# Minibinder substitutions against dihydroneopterin aldolase

The target was dihydroneopterin aldolase, a folate biosynthesis enzyme, from Colibacter massiliensis.

Target sequence: MDEILITGLTFQGYHGCLPEERKAPQPFIIDLALRLDLSAAAATDDLTNTVDYDKVCLITAAVVEGIPRNLIETVASSVCDALLREFAPLASVAVTLHKPQAPVRRNFSDIAVHMERVRHE

The starting binder was a 71-residue minibinder: NNHEKLSEKEEEILYAIAEILQEMIIKLIAELSKVEKQPVNGKKKKKRIKELKDMIAKARKMVKEIHKLLQ

Here is the predicted structure of the unmutated complex.
């Protein structure tokens, strides 16, 4: 199973539980791993046999820049669900959602959630 | 003005509208992908692509405006 990797998609959003998080935007960074079979696309040089990564990025943006959520787990899950729903060739989607400015009372370099969803009938 | 405090009911309605807009944007982007993959390049295809891009842009602007109202 092959992968399309999209790394470092950066968004401004309002996700979080604190009132100040809902009033001022903060950065959220998304890494995507899209698992699918790319053999037909490679053999035919035909864009209809692959997933359009520009549209993947736009749908991801619609979720991350959309309705503020309390939990980044919810946002990551929503991205996975939207991508699997809208791109039938995908066997799975893995999302790493970074929240580097999370309001945590400790020094840290990054806080992220990582989720994978596998297509299920 | 945007400085007026929204009632609880008004905030609930705005959140619901923003949720619907988010789903609509996702569906419009998926439709745009399908249209762009069509093998024939013609004026009808180009017109449809422009219509979809315009609808996406308008919906995204509405979501941003709702966010401003909700603060």
């Amino acid at each position: 199973m092959d992968e399309i990797l999209i790394t470092g998609l950066t968004f401004q959003g309002y996700h979080g539980c604190l009132p100040e998080e809902r009033k001022a935007p903060q950065p959220f960074i998304i890494d995507l791993a899209l698992r699918l079979d790319l053999s037909a696309a490679a053999a035919t040089d035909d864009l209809t046999n692959t997933v359009d990564y520009d549209k993947v990025c736009l749908i991801t943006a619609a979720v991350v820049e959309g309705i503020p959520r309390n939990l980044i787990e919810t946002v990551a899950s929503s991205v996975c669900d939207a991508l699997l729903r809208e791109f039938a060739p995908l066997a799975s989607v893995a999302v790493t959602l970074h929240k580097p400015q999370a309001p945590v009372r400790r020094n840290f370099s990054d806080i992220a959630v990582h989720m994978e969803r596998v297509r299920h009938e | 003005n945007n400085h007026e405090k929204l009632s609880e009911k008004e905030e609930e309605i705005l959140y619901a509208i923003a949720e619907i807009l988010q789903e609509m944007i996702i569906k419009l982007i998926a439709e745009l992908s399908k249209v762009e993959k069509q093998p024939v390049n013609g004026k009808k295809k180009k017109k449809r692509i422009k219509e979809l891009k315009d609808m996406i842009a308008k919906a995204r602007k509405m979501v941003k405006e709702i966010h401003k109202l909700l603060q």

The site combined a hydrophobic helical surface on the target (Leu58, Ile59, Ala62, Val63) with the adjoining loop from Gly66 to Arg69. Charged target residues, including Asp52, Lys55, Arg85 and Glu86, lined its rim. The binder approached mainly through helix 1, with further contacts from helix 2.

All structures and outcomes below were computed rather than measured, and real binding may differ. Every substitution was in the binder, and each design was made from and compared with the working design, the best obtained up to that point.

## The face of helix 1

Applied to the starting binder, E19R, S33P and K37D together were predicted to disfavor binding strongly. The complex could not be modelled reliably. Previously, binder Glu19 had formed a salt bridge with target Arg69, Ser33 had rested against target Lys55, and Lys37 had contacted target Leu47 and the Thr50 backbone. Either charge reversal could have been responsible, as could proline, which disrupts helical hydrogen bonding.

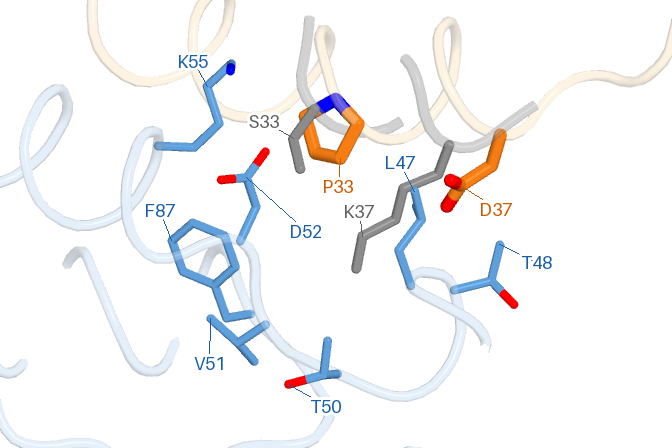
K37D and S33P overlaid on the earlier pose near target Leu47, Thr50, Asp52 and Lys55, with old side chains in gray, new ones in orange and target residues in blue. Here and below, any dashes link polar atoms that lie close in one sampled model; the discussion ignores those that don't recur across predictions.

In our computational screen, E19Q with E36Q was predicted to weaken binding. Binder Gln19 only grazed target Ile67 and Arg69, where glutamate had packed and formed a salt bridge. At binder position 36, a salt bridge to target Lys55 became a hydrogen bond. Neutral amides appeared to be poor replacements for these charge pairs, although their separate costs were unresolved.

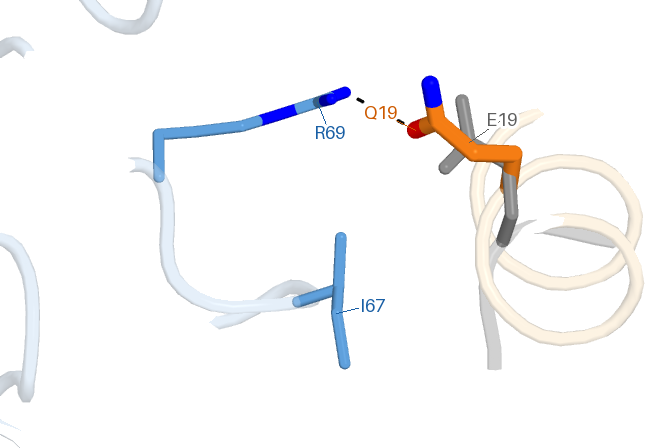
E19Q beside target Ile67 and Arg69.

We assessed I29G, R60M and Q71H together; the binder was predicted to underperform the working design by a wide margin, and its placement was uncertain. Binder Ile29 had packed against target Lys55, Leu58 and Ile59, Arg60 had paired with target Glu65, and Gln71 had lain at the edge of the site. Glycine removes packing surface and destabilizes helices, making I29G a plausible but unproven cause.

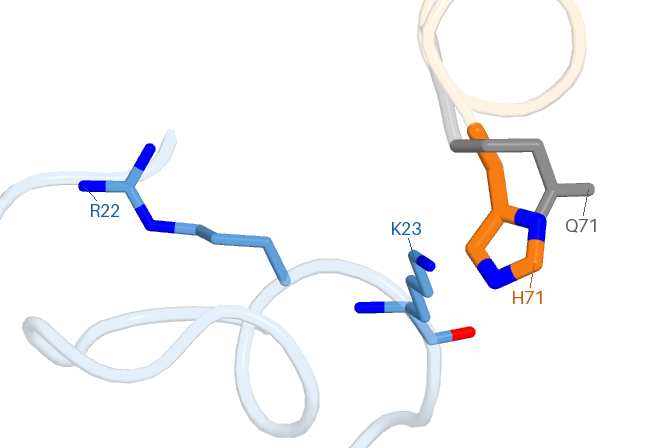
Q71H overlaid on the earlier pose near target Arg22 and Lys23.

On its own, I29Y disfavored predicted binding. The tyrosine retained contact with target Leu58 and Ile59 but not Lys55, while binder Ala18 gained contact with target Ile67. The compact, branched isoleucine probably fitted this surface better than a long, flat ring.

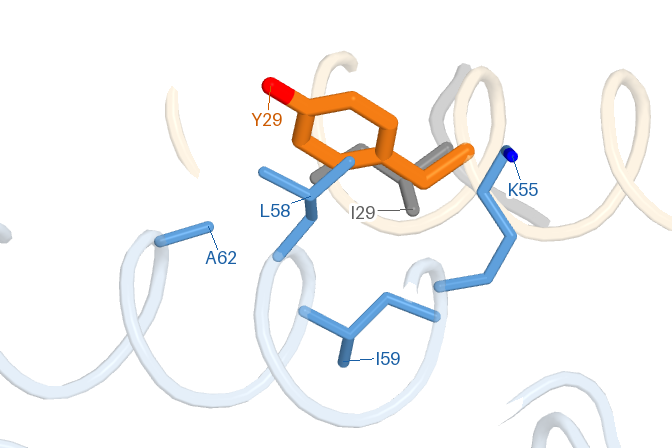
I29Y among target Lys55, Leu58, Ile59 and Ala62.

Y15R with E36L was predicted to weaken binding greatly. Binder Tyr15 had packed on target Ile67 and Glu36 had paired with target Lys55, but neither replacement engaged the target consistently. Binder Glu19, Ile29 and Ala30 also lost packing, suggesting a disturbance along the helix that a new salt bridge from Lys37 to target Asp52 did not offset.

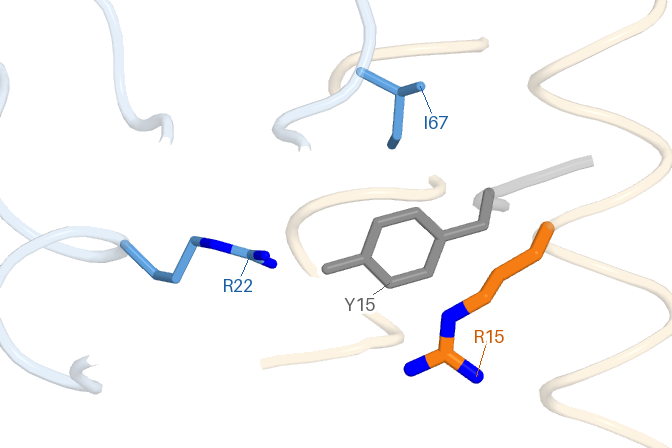
Y15R near target Arg22 and Ile67.

## Contacts around the target's Ile67 loop

With Q22V and K37M, the binder was expected to outperform its parent, and it became the working design. Binder Val22 gave up a hydrogen bond to the target Ile67 backbone and made only glancing contacts. Met37 kept the packing on target Leu47 but lost the hydrogen bond to Thr50, and binder Val63 gained contact with target Gly66. Methionine may suit a leucine neighbor better than lysine does, but the contacts did not clearly explain the gain.

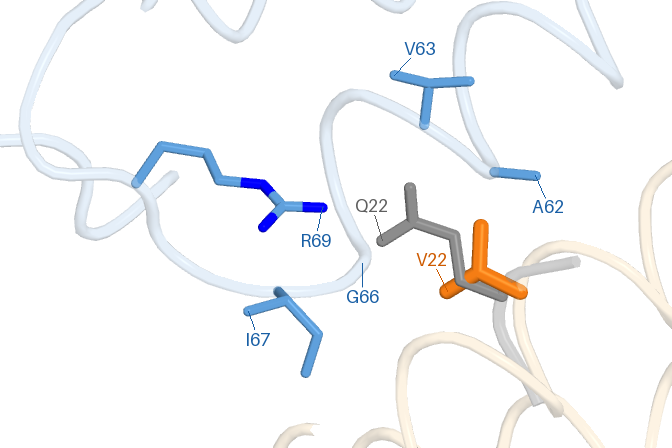
Q22V near target Ala62, Val63, Gly66 and Ile67.

Applied to that working design, A18M favored predicted binding and was carried forward. Alanine had reached only target Ile67, whereas methionine lay across Gly66, Ile67 and Pro68. Binder Tyr15 also gained packing on target Pro68, and Gln71 on target Lys23. Fuller nonpolar coverage of the loop apparently outweighed the loss of binder Glu19's salt bridge and binder Val63's contact.

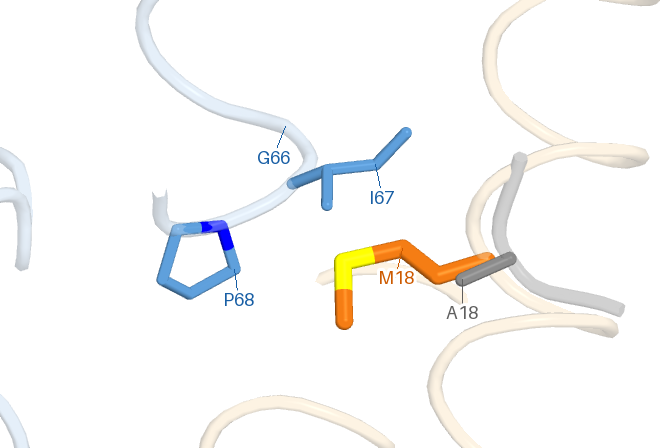
A18M against target Gly66, Ile67 and Pro68.

## The charged rim and the helical surface

In the screen, E23K with L32F was predicted to weaken binding. Binder Glu23 had formed a salt bridge with target Arg85, whereas lysine found no stable partner. Phe32 packed on target Lys55 as leucine had. Binder Lys27 lost packing on target Glu86, and Ser33 lost a hydrogen bond to target Asp52. The charge reversal was the likelier cause.

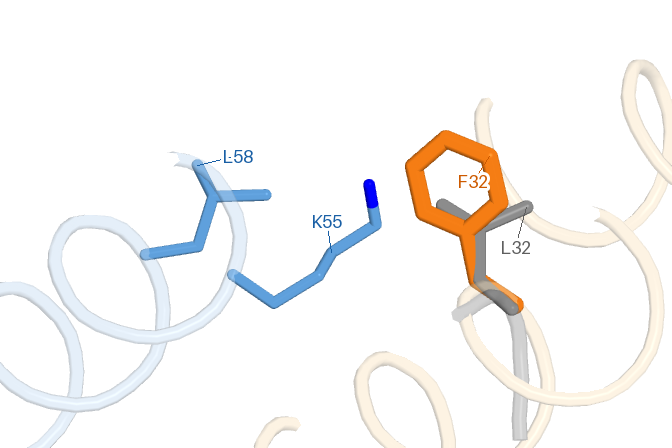
L32F beside target Lys55 and Leu58.

We assessed V22Q, K47A and R60S; the binder was predicted to outperform the working design and replaced it. The restored binder Gln22 hydrogen-bonded to the target Ile67 backbone, which a valine side chain cannot do, and packed on target Val63. Binder position 47 made no persistent contact before or after, while Ser60 gave up the salt bridge to target Glu65. Binder Glu19 regained its pairing with target Arg69, and Ala30 packed on target Glu86. No substitution could be credited alone, but valine at position 22 was evidently dispensable.

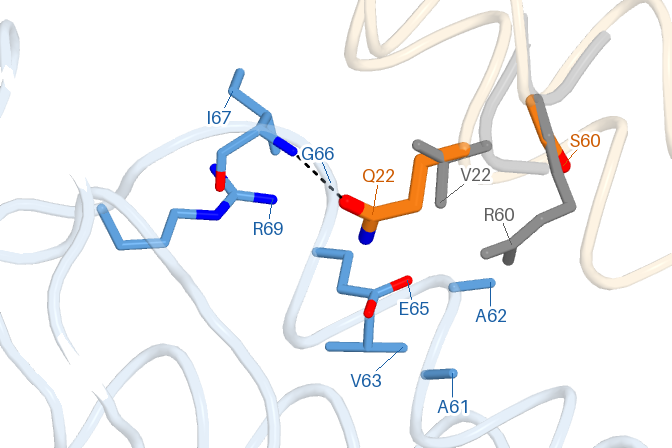
V22Q and R60S near target Val63, Glu65 and Ile67.

Applied to the new working design, I29Y with Q71W disfavored predicted binding. Binder Tyr29 again lacked contact with target Lys55. Trp71 exchanged glutamine's hydrogen bond to target Tyr14 and packing on Lys23 for packing on target Arg22 and Pro68. Binder Ile26 and His67 gained contacts, but Tyr15 and Met18 both lost target Pro68. The result agreed with that of I29Y alone, leaving the effect of tryptophan uncertain.

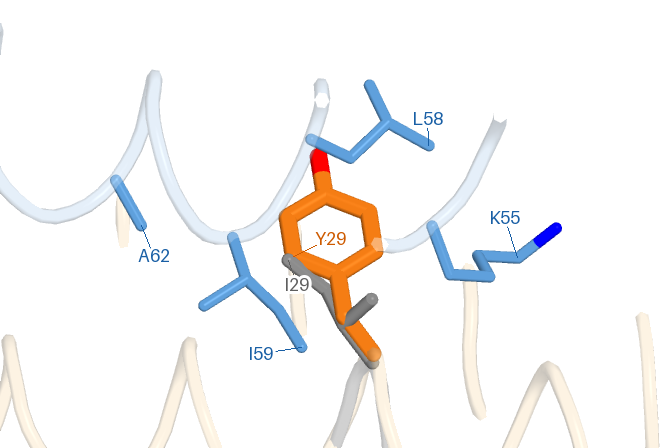
I29Y near target Lys55, Leu58 and Ile59.

E36K alone was predicted to weaken binding greatly. Binder Glu36 had paired with target Lys55 despite lying near the like-charged Asp52. Lysine engaged neither, and binder Leu32 and Glu19 also lost packing. Together with the glutamine and leucine variants, this suggested that attraction to target Lys55 mattered more than repulsion from Asp52.

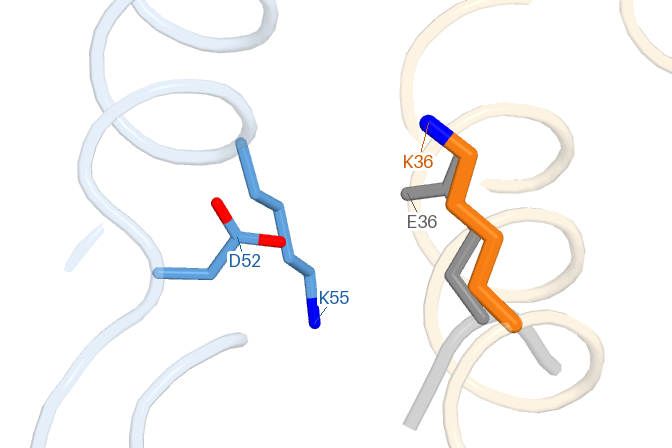
E36K near target Asp52 and Lys55.

## The flanks of the interface

With N2E and H67L, the binder was expected to perform like the working design, which was retained. Binder position 2 had no lasting target contact in either form. Leu67 preserved histidine's packing on target Tyr14 and Pro68 but lost its hydrogen bonds to the target Glu65 and Gly66 backbone. Those bonds therefore appeared nonessential in this combination.

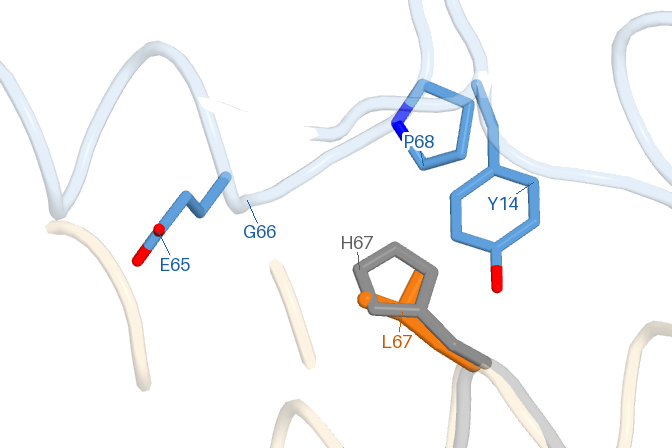
H67L among target Tyr14, Glu65, Gly66 and Pro68.

Applied alone, L32F was predicted to be roughly binding-neutral and was not adopted. Both side chains packed on target Lys55, so the ring seemed to add little. This pointed to E23K as the liability in the earlier pair, although the working design had since changed.

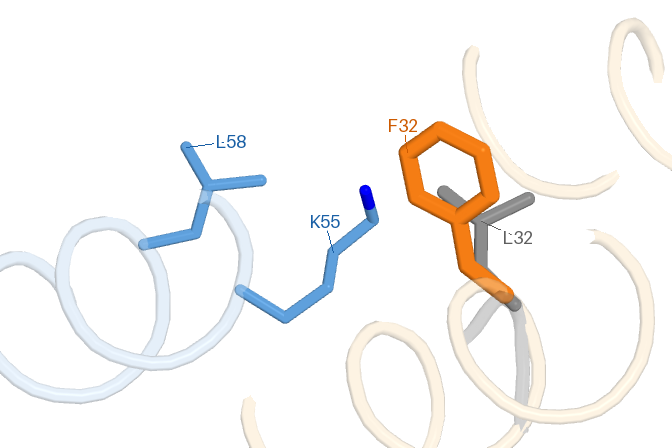
L32F alongside target Lys55 and Leu58.

In the screen, M18F, E23R and Q71D together were predicted to weaken binding greatly. Binder Phe18 contacted the same loop residues as methionine, but Arg23 replaced the salt bridge to target Arg85 with a close approach of positive charges. Asp71 lost the hydrogen bond to target Tyr14, and binder Tyr15, Gln22 and Ile25 each lost some packing. Repulsion at position 23 was a plausible contributor, consistent with the lysine variant.

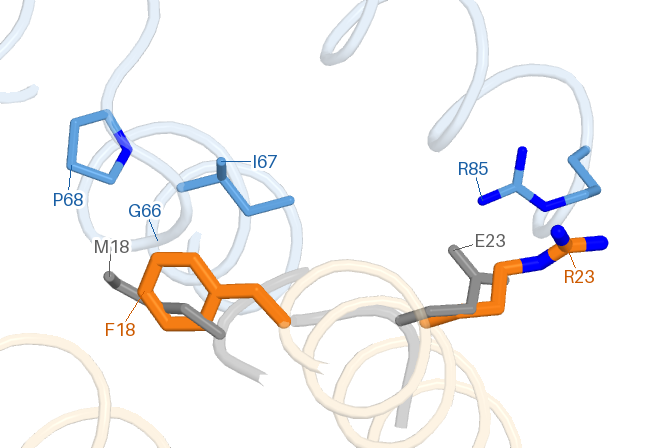
M18F and E23R near target Gly66, Ile67, Pro68 and Arg85.

We assessed M18F, Q22E and L32F; the binder was predicted to underperform the working design. Both phenylalanines kept their predecessors' contacts. Binder Glu22 retained the hydrogen bond to the target Ile67 backbone but lost packing on target Val63, and Glu19 lost its salt bridge. Since L32F alone had been neutral, the cost probably arose from the rigid ring at position 18, the charge at position 22, or both.

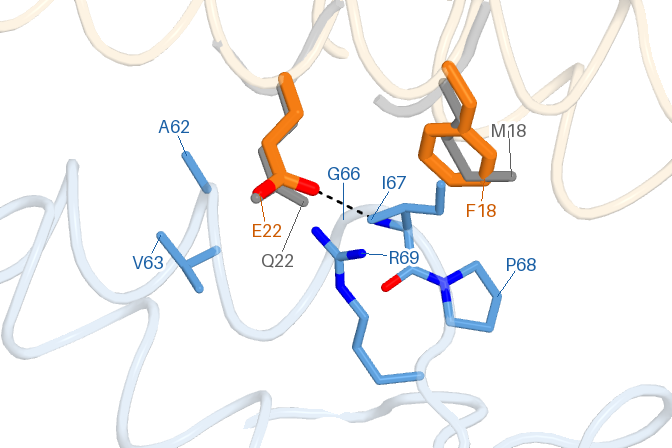
Q22E and M18F near target Val63, Ile67, Pro68 and Arg69.

Applied to the working design, S7D left predicted binding about the same and was not retained. Neither serine nor aspartate in this binder loop made sustained contact with the target, which probably explained the tolerance.

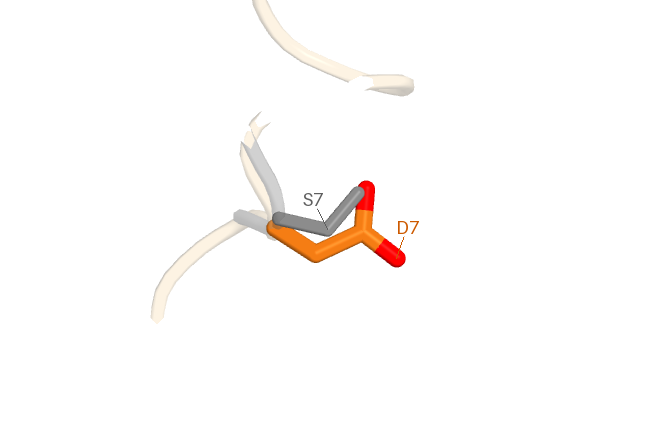
S7D, with no target residue close enough to be shown.

## The complex as a whole

The best design carried A18M, K37M, K47A and R60S, with position 22 returned to glutamine. It was predicted to bind far better than the starting binder, and its interface was modelled with confidence.

Its sequence was: NNHEKLSEKEEEILYAIMEILQEMIIKLIAELSKVEMQPVNGKKKKARIKELKDMIAKASKMVKEIHKLLQ

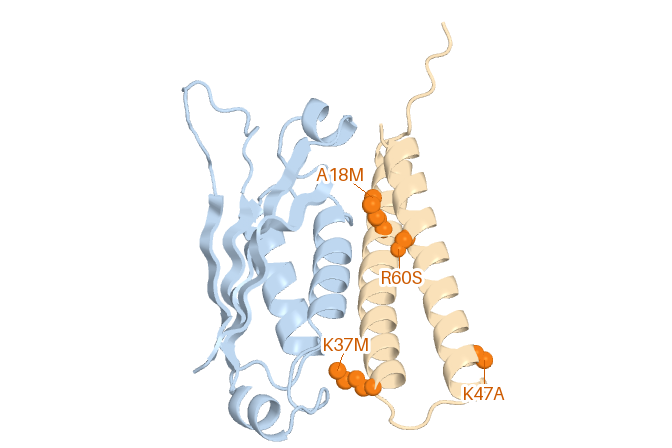
The final complex, with the target in pale blue, the binder in pale orange and side chains that differ from the start as orange spheres.

## What the target asks of a binder

The predictions favored nonpolar coverage of the target's Gly66 to Pro68 loop, most clearly by methionine rather than alanine at binder position 18. Binder Tyr15 packed alongside it, and Gln22 supplied a hydrogen bond to the loop backbone. On the target's helical surface, the predictions favored isoleucine at binder position 29, accompanied in the model by Ile25 and Ile26. Binder Met37 covered target Leu47, although its individual benefit was not established.

At the rim, the predictions favored acidic binder residues opposite the target's positive charges: Glu36 with Lys55 most clearly, and probably Glu23 with Arg85 and Glu19 with Arg69. Binder positions 2, 7, 32 and 67 tolerated the replacements tried, and the salt bridge from position 60 was dispensable.

The clearest features to avoid were lysine at binder position 36 and tyrosine at 29. Positive charge at positions 15, 19 or 23, phenylalanine at 18, and glycine or proline within helix 1 were also suspect, but appeared only in combinations predicted to weaken binding.